# Designing a nanobody against cyclohexyl-isocyanide hydratase

The target was cyclohexyl-isocyanide hydratase from *Paenibacillus*, an enzyme that adds water to an isocyanide; the sequence shown may be only one domain of it.

Target sequence: MRIAIVVFDGMTLLDATGFYDVMYRLNRIEQHRKVSFELCGMKPSIKDEQGVRVEVDKVRPDLSTYDALYIPGGFGTRYLRYDEEFVGWLRIAEKVKFKIAVSTGSLLLGAAGFLKCKRATIDPNHLDLLKPYCSEVLSSHLVKDQEVITAGGISASIDVGLYLVHLLSGDEVLDEVKQLLDYPFEMEEVVEFQ

The binder was a nanobody, a single antibody domain that reaches its target mostly through three loops, CDR1 to CDR3.

Starting nanobody: QVQLVETGGGLVQAGGSLRLSCAASGSTSNILIIGWFRQAPGKEREFVATIPSEDDKTYYADSVKGRFTISRDNGKNMVYLQMHSLKPEDTAIYYCAAEVQNPRNPFASREYWGQGTQVTVSS

This is the structural model for those sequences.
């Protein structure tokens, strides 16, 4: 599975790095299931919402070549959802199977049209903002509607990573990854629609 | 809480112009971004143009770039949409909407919407 991790100015760094670290640990445990991930953005370097500089692996790649699209949140999403160049780039991923977002990253999936006829969630402090983009906004921690996965909350990037481990590799591998992270929680409020 | 009232809609011939106005009242100092959306009959509501409160940057849907201009009155809580070269496809209800920051939690916000104003462009 080849994953595009979308990065942009004003993202929340933890939203990208939490998911990245879970995927890294999955690769260290499960040798026959290859997950690869790249930082994809519109320019060679971006700054998170606190000014931390992040170098981008792929600048304006063809997103249709990936199996999964992962979008972090951050204050930058509020403007980027109106940026037709950025949103137009995301639309190239229309045929990508898995579309995953955490926190306010759901707004970018919505702006790209990927939440049409889907139920979704977002950071709980911004529930109203998602309403124009999907058929129903749920306040659940994680919502899976077909292959669209959205999550909110303070640890959403780690939880979505662990949820993807569950989907790809099952609960035995999930428990191994949780041990490597010293992750003590059971994920609650997961709502799935086929 | 914020209230938004749109004015300036009407009937116009193709190629014509209209100017829409949005008056904001209430807790307007907490507005982060404000702008215009539209909904044609039988279609989903779509973004038209937005402008942040603290910045002169403007954002436009591709379908209106070069024809529409969003602007604001400095501190009077008015936002304008100047529409030129109108097409029948621009026929819709136009809504003013604002993202408003929660004054007690700077990491939270919500959206307020006006009642809308009808724009009809005849061919």
């Amino acid at each position: 599975m080849r994953i595009a991790i979308v990065v942009f100015d004003g993202m929340t760094l933890l939203d990208a790095t939490g998911f990245y670290d879970v995927m890294y640990r999955l690769n260290r445990i499960e040798q026959h299931r290859k997950v690869s991930f790249e930082l994809c953005g519109m320019k060679p370097s971006i700054k998170d919402e606190q000014g931390v500089r992040v170098e981008v692996d792929k600048v304006r790649p063809d997103l249709s070549t990936y199996d999964a699209l992962y979008i972090p949140g951050g204050f930058g999403t509020r403007y980027l959802r109106y940026d037709e160049e950025f949103v137009g780039w995301l639309r190239i991923a229309e045929k990508v199977k898995f579309k995953i977002a955490v926190s306010t990253g759901s707004l970018l999936l919505g702006a790209a049209g990927f939440l049409k006829c889907k139920r979704a969630t977002i950071d709980p402090n911004h529930l109203d903002l998602l309403k124009p983009y999907c058929s129903e906004v749920l306040s659940s921690h994680l919502v899976k509607d077909q292959e669209v996965i959205t999550a909110g909350g303070i640890s959403a990037s780690i939880d979505v990573g662990l949820y993807l481990v569950h989907l790809l590799s099952g609960d035995e591998v999930l428990d191994e990854v949780k041990q490597l992270l010293d992750y003590p929680f059971e994920m609650e409020e997961v709502v799935e629609f086929q | 809480q914020v209230q938004l009232v749109e004015t300036g809609g009407g009937l116009v011939q193709a190629g014509g112009s209209l100017r829409l106005s949005c008056a904001a009242s209430g807790s307007t100092s907490n507005i982060l971004i404000i702008g215009w959306f539209r909904q044609a009959p039988g279609k989903e509501r779509e973004f038209v143009a937005t402008i942040p409160s603290e910045d002169d940057k403007t954002y436009y849907a591709d379908s209106v770039k070069g024809r529409f201009t969003i602007s604001r009155d400095n501190g009077k809580n008015m936002v304008y949409l100047q529409m030129h070269s109108l097409k029948p496809e621009d026929t819709a209800i136009y809504y003013c909407a604002a993202e408003v920051q929660n004054p007690r939690n700077p990491f939270a916000s919500r959206e307020y919407w006006g009642q809308g104003t009808q724009v009809t462009v005849s061919s």

Residues are numbered sequentially along each chain shown. All the structures and binding results below came from computer models, not from experiments, so whether any of these designs really binds is unknown.

The modelled site on the target was built from helices and the loops beside them. One side offered the target's F75, R78, Y79, R81 and Y82, a mixture of aromatic rings and positive charge, with the acids D83 and E84 close by. The other side offered N125, H126, D128, L129 and P132.

In the starting model, the binder's I33 (CDR1) and Y59 (CDR2) lay against the target's Y79 and Y82. CDR3 supplied most of the polar contacts. Its E99 formed salt bridges with R78 and R81, E111 formed another with R81, and R110 paired with D128. The backbones of F107 and S109 hydrogen-bonded to H126 and N125.

## 1. F107S and S109N

Once F107S and S109N were made, the binder was predicted to grip the target far more loosely than the starting design did, so neither mutation was kept. Both residues sat in CDR3, where their backbones had hydrogen-bonded to the target's H126 and N125. In the variant, the model could no longer place either residue reliably. Serine is much smaller and more polar than phenylalanine, so lost hydrophobic bulk may have contributed, but the two mutations were not separated.

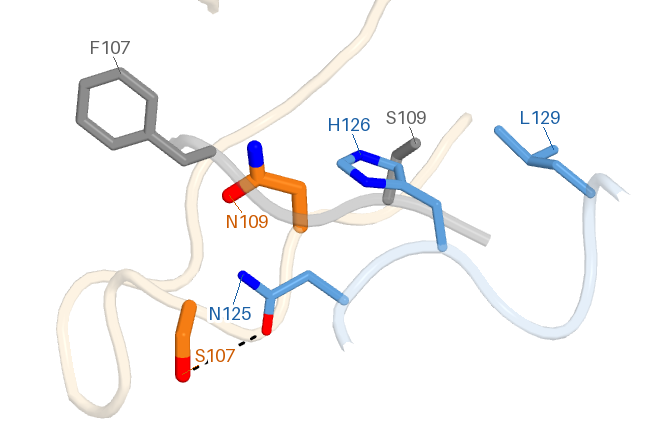
Close-up of F107S and S109N, with the old side chains in gray, the new ones in orange and the target's N125, H126 and L129 in blue. These views use one predicted model apiece and draw its polar contacts as dashes; the text goes by what most predictions agree on, which may be fewer bonds.

## 2. I33N and E111L

With the binder edited by I33N and E111L, it was predicted to bind the target more strongly. Both mutations were carried forward. In CDR1, I33 had touched Y79 and Y82; N33 kept only Y79 but added a hydrogen bond to it. In CDR3, E111 gave up its salt bridge with R81, and L111 instead touched D128, L129 and P132. Nearby, L32 gained contacts with R78 and Y79, while F37 moved its contact from Y82 to P132. A likely reason is that leucine suits the hydrophobic L129 and P132 better than a charged side chain does, though this variant alone could not show which mutation helped.

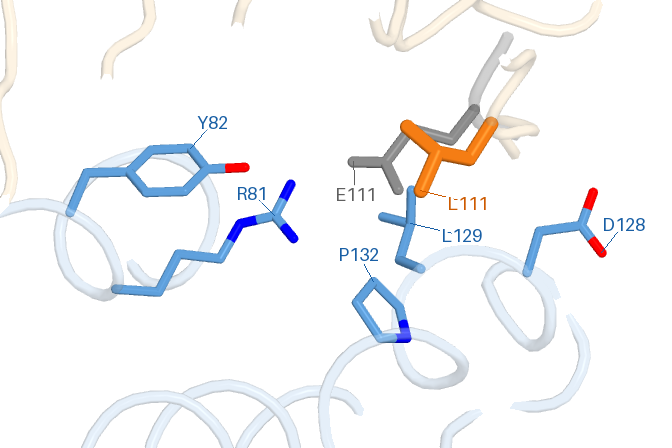
Close-up of E111L beside the target's R81, Y82, D128, L129 and P132.

## 3. F107L and L111W

According to the structural model, F107L and L111W together greatly decreased binding to the target. The best design so far kept F107 and L111. Before the change, F107 held H126 through its backbone and L111 lay against D128, L129 and P132. Afterwards, neither CDR3 position had a trustworthy placement. Tryptophan is hydrophobic like leucine but far larger, so it may have been too big for this spot; the loss of the ring at 107 could equally have mattered.

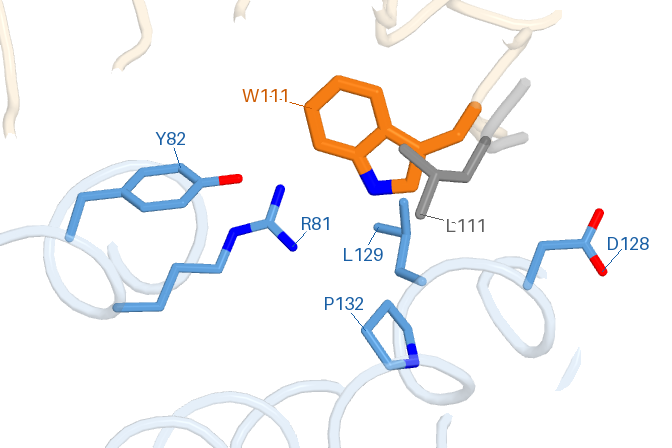
Close-up of L111W beside the target's R81, Y82, D128, L129 and P132.

## 4. Y59V and A108T

Once Y59V and A108T were made, the binder was predicted to hold the target much more loosely than the best design so far, which therefore stayed unchanged. In CDR2, Y59 had rested against the target's Y79 and Y82, and in CDR3, A108 had touched N125. The model gave no dependable position for either replacement. Valine has no aromatic ring and is smaller than tyrosine, so it probably offered less to the two target tyrosines. The share due to A108T is unknown.

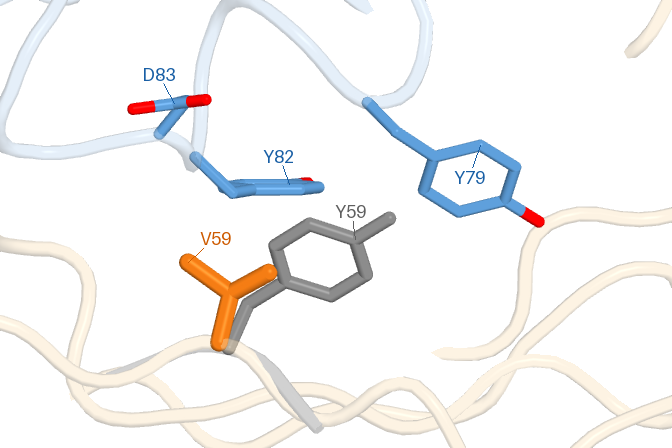
Close-up of Y59V, with the variant laid onto the earlier design's pose, beside the target's Y79, Y82 and D83.

## 5. F107L and S109G

With F107L and S109G in place, the binder was predicted to bind the target far less strongly, and both mutations were dropped. Here the two CDR3 backbone hydrogen bonds, from 107 to H126 and from 109 to N125, survived. The losses appeared elsewhere: N33 lost its hydrogen bond to Y79, E99 lost its packing against R78, and R110 lost its salt bridge with D128. Glycine makes a backbone more flexible, which may have loosened the loop. Keeping the backbone bonds was evidently not enough.

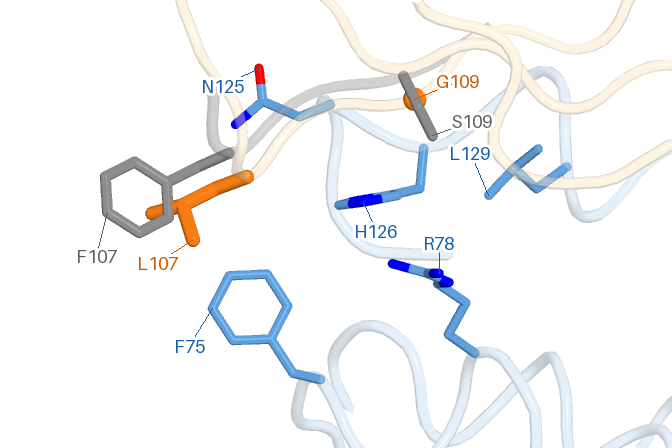
Close-up of F107L and S109G beside the target's F75, R78, N125, H126 and L129.

## 6. L32R and Y59T

According to the structural model, L32R and Y59T together greatly weakened binding to the target. The best design so far kept L32 and Y59. In CDR1, L32 had packed against R78 and hydrogen-bonded to Y79 through its backbone; in CDR2, Y59 had covered Y79 and Y82. Neither new residue was placed with confidence. Arginine at 32 would bring positive charge towards the target's positive R78, a plausible source of repulsion, while threonine at 59 removed an aromatic ring. The variant did not separate these effects.

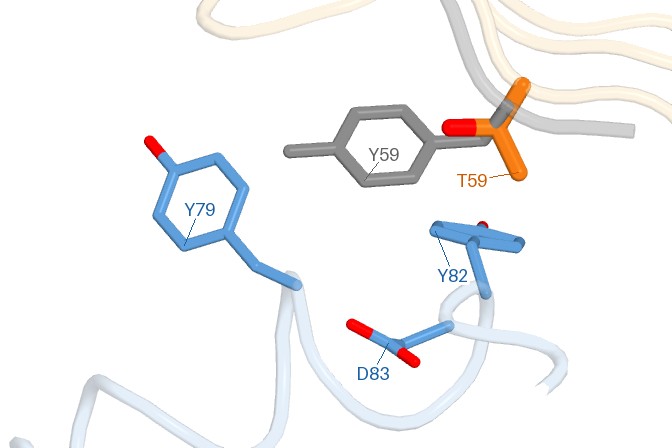
Close-up of Y59T beside the target's Y79, Y82 and D83.

## 7. N105T and F107T

Once N105T and F107T were made, the predicted grip on the target was far looser than that of the best design so far, and the original CDR3 residues were retained. N105 had hydrogen-bonded to N125, but T105 found no lasting partner on the target. T107 kept the backbone bond to H126, yet S109 lost its own backbone bond to N125. Two links to N125 had therefore disappeared, which may explain much of the drop. Threonine at 107 was also smaller and less hydrophobic than phenylalanine.

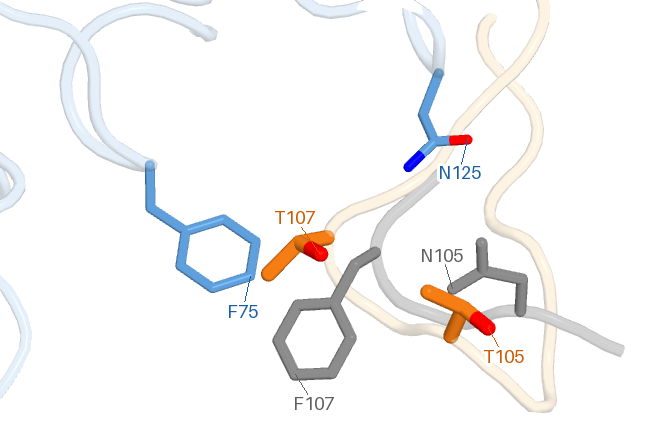
Close-up of N105T and F107T beside the target's F75 and N125.

## 8. T50Y and L111E

With T50Y and L111E made together, the binder was predicted to bind the target much less strongly, so the best design so far did not change. T50, in CDR2, had touched Y82, and L111, in CDR3, had lain against D128, L129 and P132. Neither replacement could be positioned reliably. Glutamate puts a negative charge near the negative D128, which may be unfavorable. Still, the starting design also carried E111, and the bulky tyrosine at 50 may have done some or most of the harm.

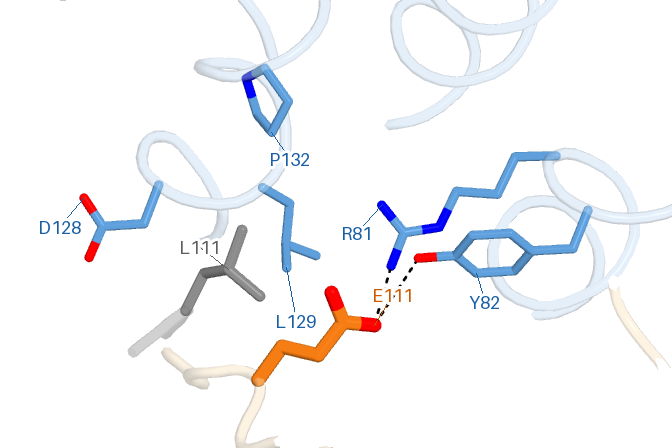
Close-up of L111E beside the target's R81, Y82, D128, L129 and P132.

## 9. S109H and L111I

According to the structural model, S109H and L111I together decreased binding to the target by a large margin. Neither was carried forward. H109 kept the backbone bond to N125 and even added contacts with H126 and L129. I111, however, touched only D128, where L111 had also reached L129 and P132. Farther away, N33 lost its hydrogen bond to Y79 and E99 its salt bridge with R78. The new histidine contacts evidently did not make up for these losses, although the model does not show which mutation caused them.

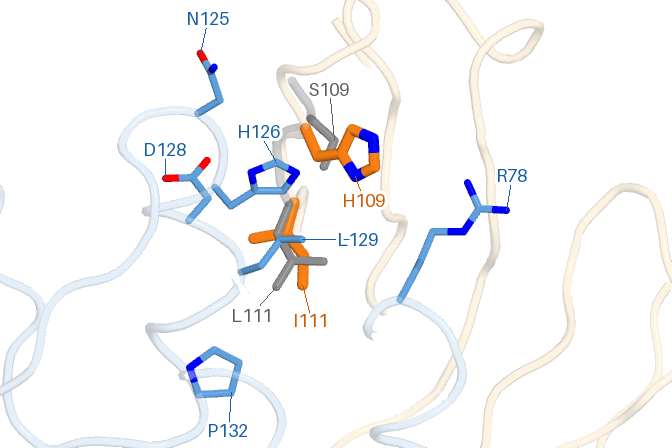
Close-up of S109H and L111I beside the target's R78, N125, H126, D128, L129 and P132.

## 10. P52A and R110S

Once P52A and R110S were made, the binder was predicted to grip the target more tightly than the best design so far, and both mutations were carried forward. In CDR2, A52 still touched Y79, as P52 had. In CDR3, R110 lost its salt bridge with D128, and S110 made only marginal contact with D128 and L129. The contacts do not explain the gain, since an apparently favorable charge pair vanished. Nor can the improvement be assigned to either mutation alone.

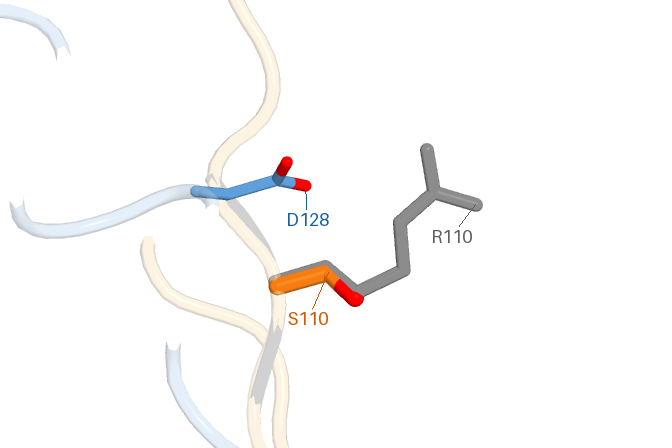
Close-up of R110S beside the target's D128.

## 11. N33I

With the single mutation N33I, the binder was predicted to bind the target about as strongly as before, so the best design so far kept N33. This restored the starting design's residue in CDR1. N33 had touched and hydrogen-bonded to Y79; I33 touched both Y79 and Y82, and F37 regained contact with Y82. In exchange, L32 lost its backbone bond to Y79. Extra hydrophobic contact may have roughly offset the lost hydrogen bonds.

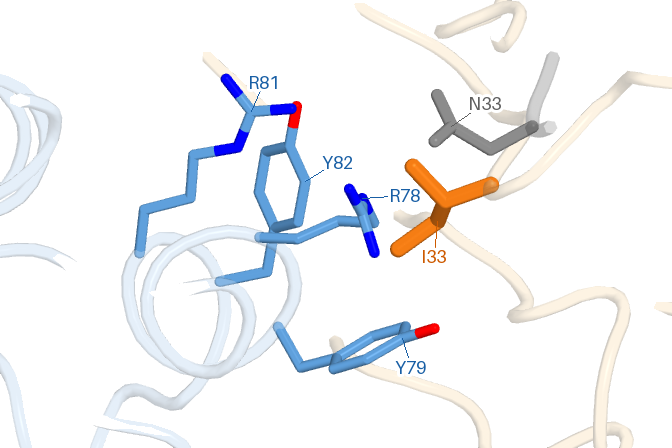
Close-up of N33I beside the target's R78, Y79, R81 and Y82.

## 12. F107Y and L111R

According to the structural model, F107Y and L111R together greatly decreased binding to the target, and the best design so far stood. F107 had packed against F75 while its backbone held H126, and L111 had touched D128, L129 and P132. Both replacements lacked a reliable position. Arginine could in principle attract D128, but it also put charge beside the hydrophobic L129 and P132, which may have been costly. Tyrosine keeps the ring at 107 and adds a polar hydroxyl; its separate effect is unknown.

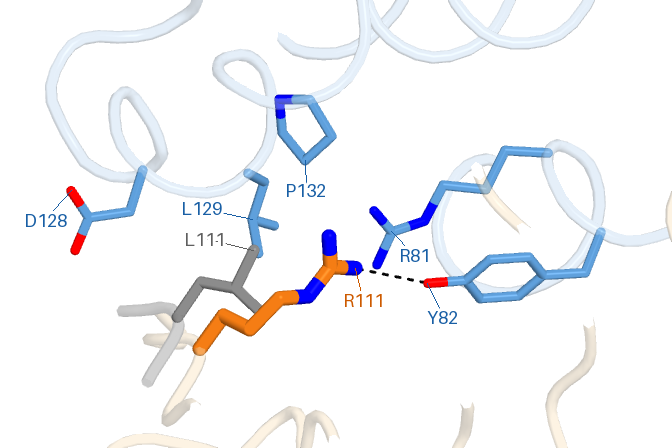
Close-up of L111R beside the target's R81, Y82, D128, L129 and P132.

## 13. Y59F and N105P

Once Y59F and N105P were made, the binder was predicted to grip the target more loosely than the best design so far, which was left as it was. In CDR2, F59 kept the contacts of Y59 with Y79 and Y82. In CDR3, P105 lost the hydrogen bond that N105 had made to N125 and gained no steady contact in return. That lost bond is the clearest candidate for the decline, but removing tyrosine's hydroxyl may also have played a part.

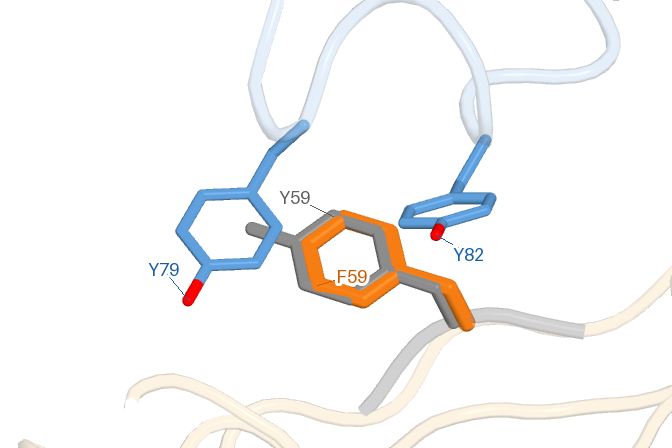
Close-up of Y59F beside the target's Y79 and Y82.

## 14. E99L and F107I

With E99L and F107I made together, the binder was predicted to bind the target far less strongly, and neither mutation was kept. E99, in CDR3, had formed salt bridges with R78 and R81 and packed against L129. F107 had packed against F75 and held H126 through its backbone. The model placed neither new residue confidently. Leucine has no charge to pair with the two arginines, which probably hurt, while isoleucine lacked the aromatic ring of F107.

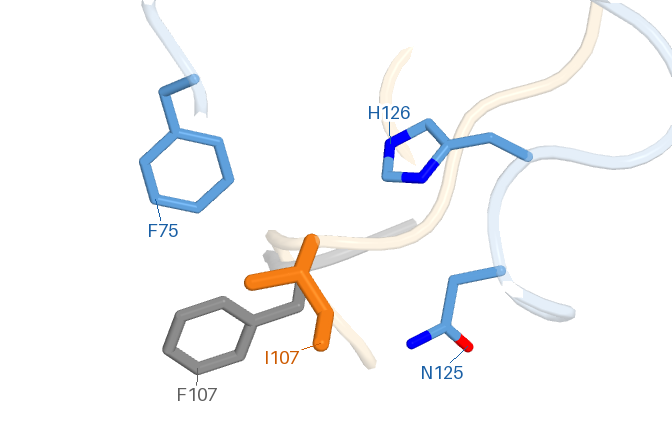
Close-up of F107I, with the variant laid onto the earlier design's pose, beside the target's F75, N125 and H126.

## 15. L111M

According to the structural model, the single mutation L111M increased binding to the target, and M111 was carried forward. M111 kept the contacts of L111 with D128 and L129 but lost the one with P132, while neighboring S110 packed more clearly against D128. Methionine is also hydrophobic, but its chain is longer and more flexible, which may have let it settle better here. The contact changes were small and do not fully account for the gain.

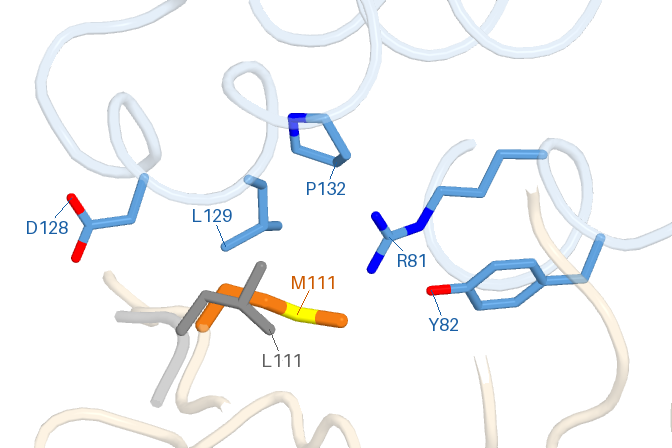
Close-up of L111M beside the target's R81, Y82, D128, L129 and P132.

## 16. N33T

Once N33T was made, the binder was predicted to grip the target about as tightly as the best design so far, so N33 stayed. T33 still touched Y79, as N33 had, although L32 lost its backbone bond to Y79. Threonine is small and polar, like asparagine, which may be why the exchange cost so little.

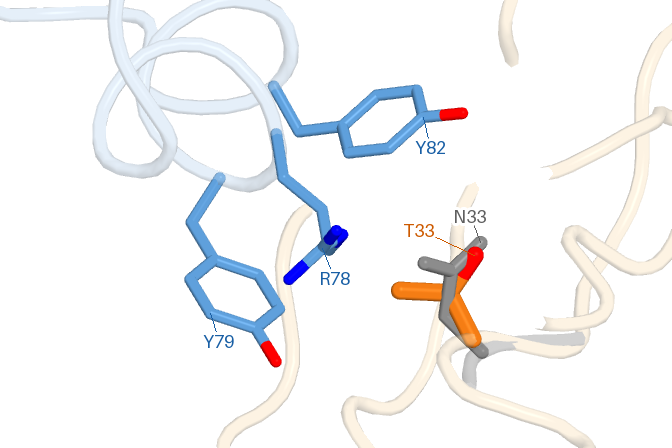
Close-up of N33T beside the target's R78, Y79 and Y82.

## The best design overall

The best design was the variant from trial 15. It differed from the start by I33N, P52A, R110S and E111M, the last reached by way of leucine, and its predicted binding was far stronger than the start's.

Final nanobody: QVQLVETGGGLVQAGGSLRLSCAASGSTSNILNIGWFRQAPGKEREFVATIASEDDKTYYADSVKGRFTISRDNGKNMVYLQMHSLKPEDTAIYYCAAEVQNPRNPFASSMYWGQGTQVTVSS

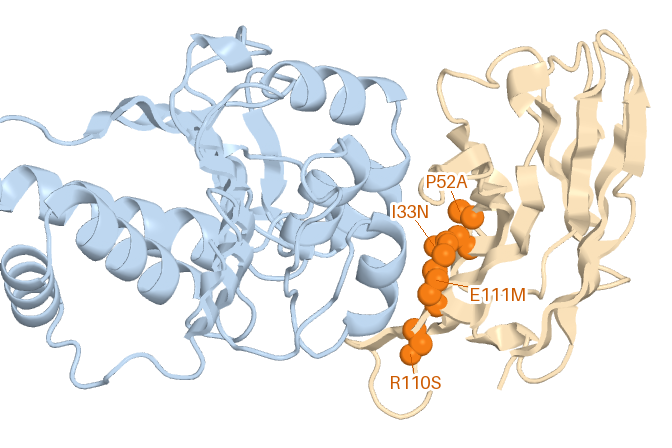
The whole final complex, with the target in pale blue, the binder in pale orange and the side chains that differ from the start shown as orange spheres.

## What this target wants from a binder

The predictions favor a CDR3 that combines a negative charge, an aromatic ring and a flexible hydrophobic side chain. At 99, an acid suited the target's R78 and R81; its one replacement, leucine, came with a large loss, though F107I was made alongside it. At 107, phenylalanine looked hard to replace. Serine, leucine, threonine, tyrosine and isoleucine all appeared in much weaker variants, always with a second mutation. The backbone bond to H126 survived with leucine and threonine, so the side chain itself probably matters.

Position 111 favored an uncharged, hydrophobic side chain of moderate size against D128 and L129. Methionine beat leucine in a direct comparison, whereas tryptophan, isoleucine, glutamate and arginine appeared only in much weaker pairs. At 105, asparagine's hydrogen bond to N125 seemed worth keeping, since both variants that lost it were weaker. Serine at 109 also looked best left alone, although its changes were never tested singly.

In CDR2, tyrosine at 59 suited the target's Y79 and Y82. Valine and threonine came with large losses and phenylalanine with a smaller one, each with a partner mutation. Position 33 was tolerant: asparagine, isoleucine and threonine were predicted to be about equal. Alanine at 52 and serine at 110 helped as a pair, so a salt bridge to D128 was not essential.

The main things to avoid, on this evidence, are losing the acid that faces R78 and R81, shrinking the aromatic residues at 59 and 107, and putting charge or a very bulky ring at 111. Positive charge near R78 also looks risky, though that rests on a single paired variant.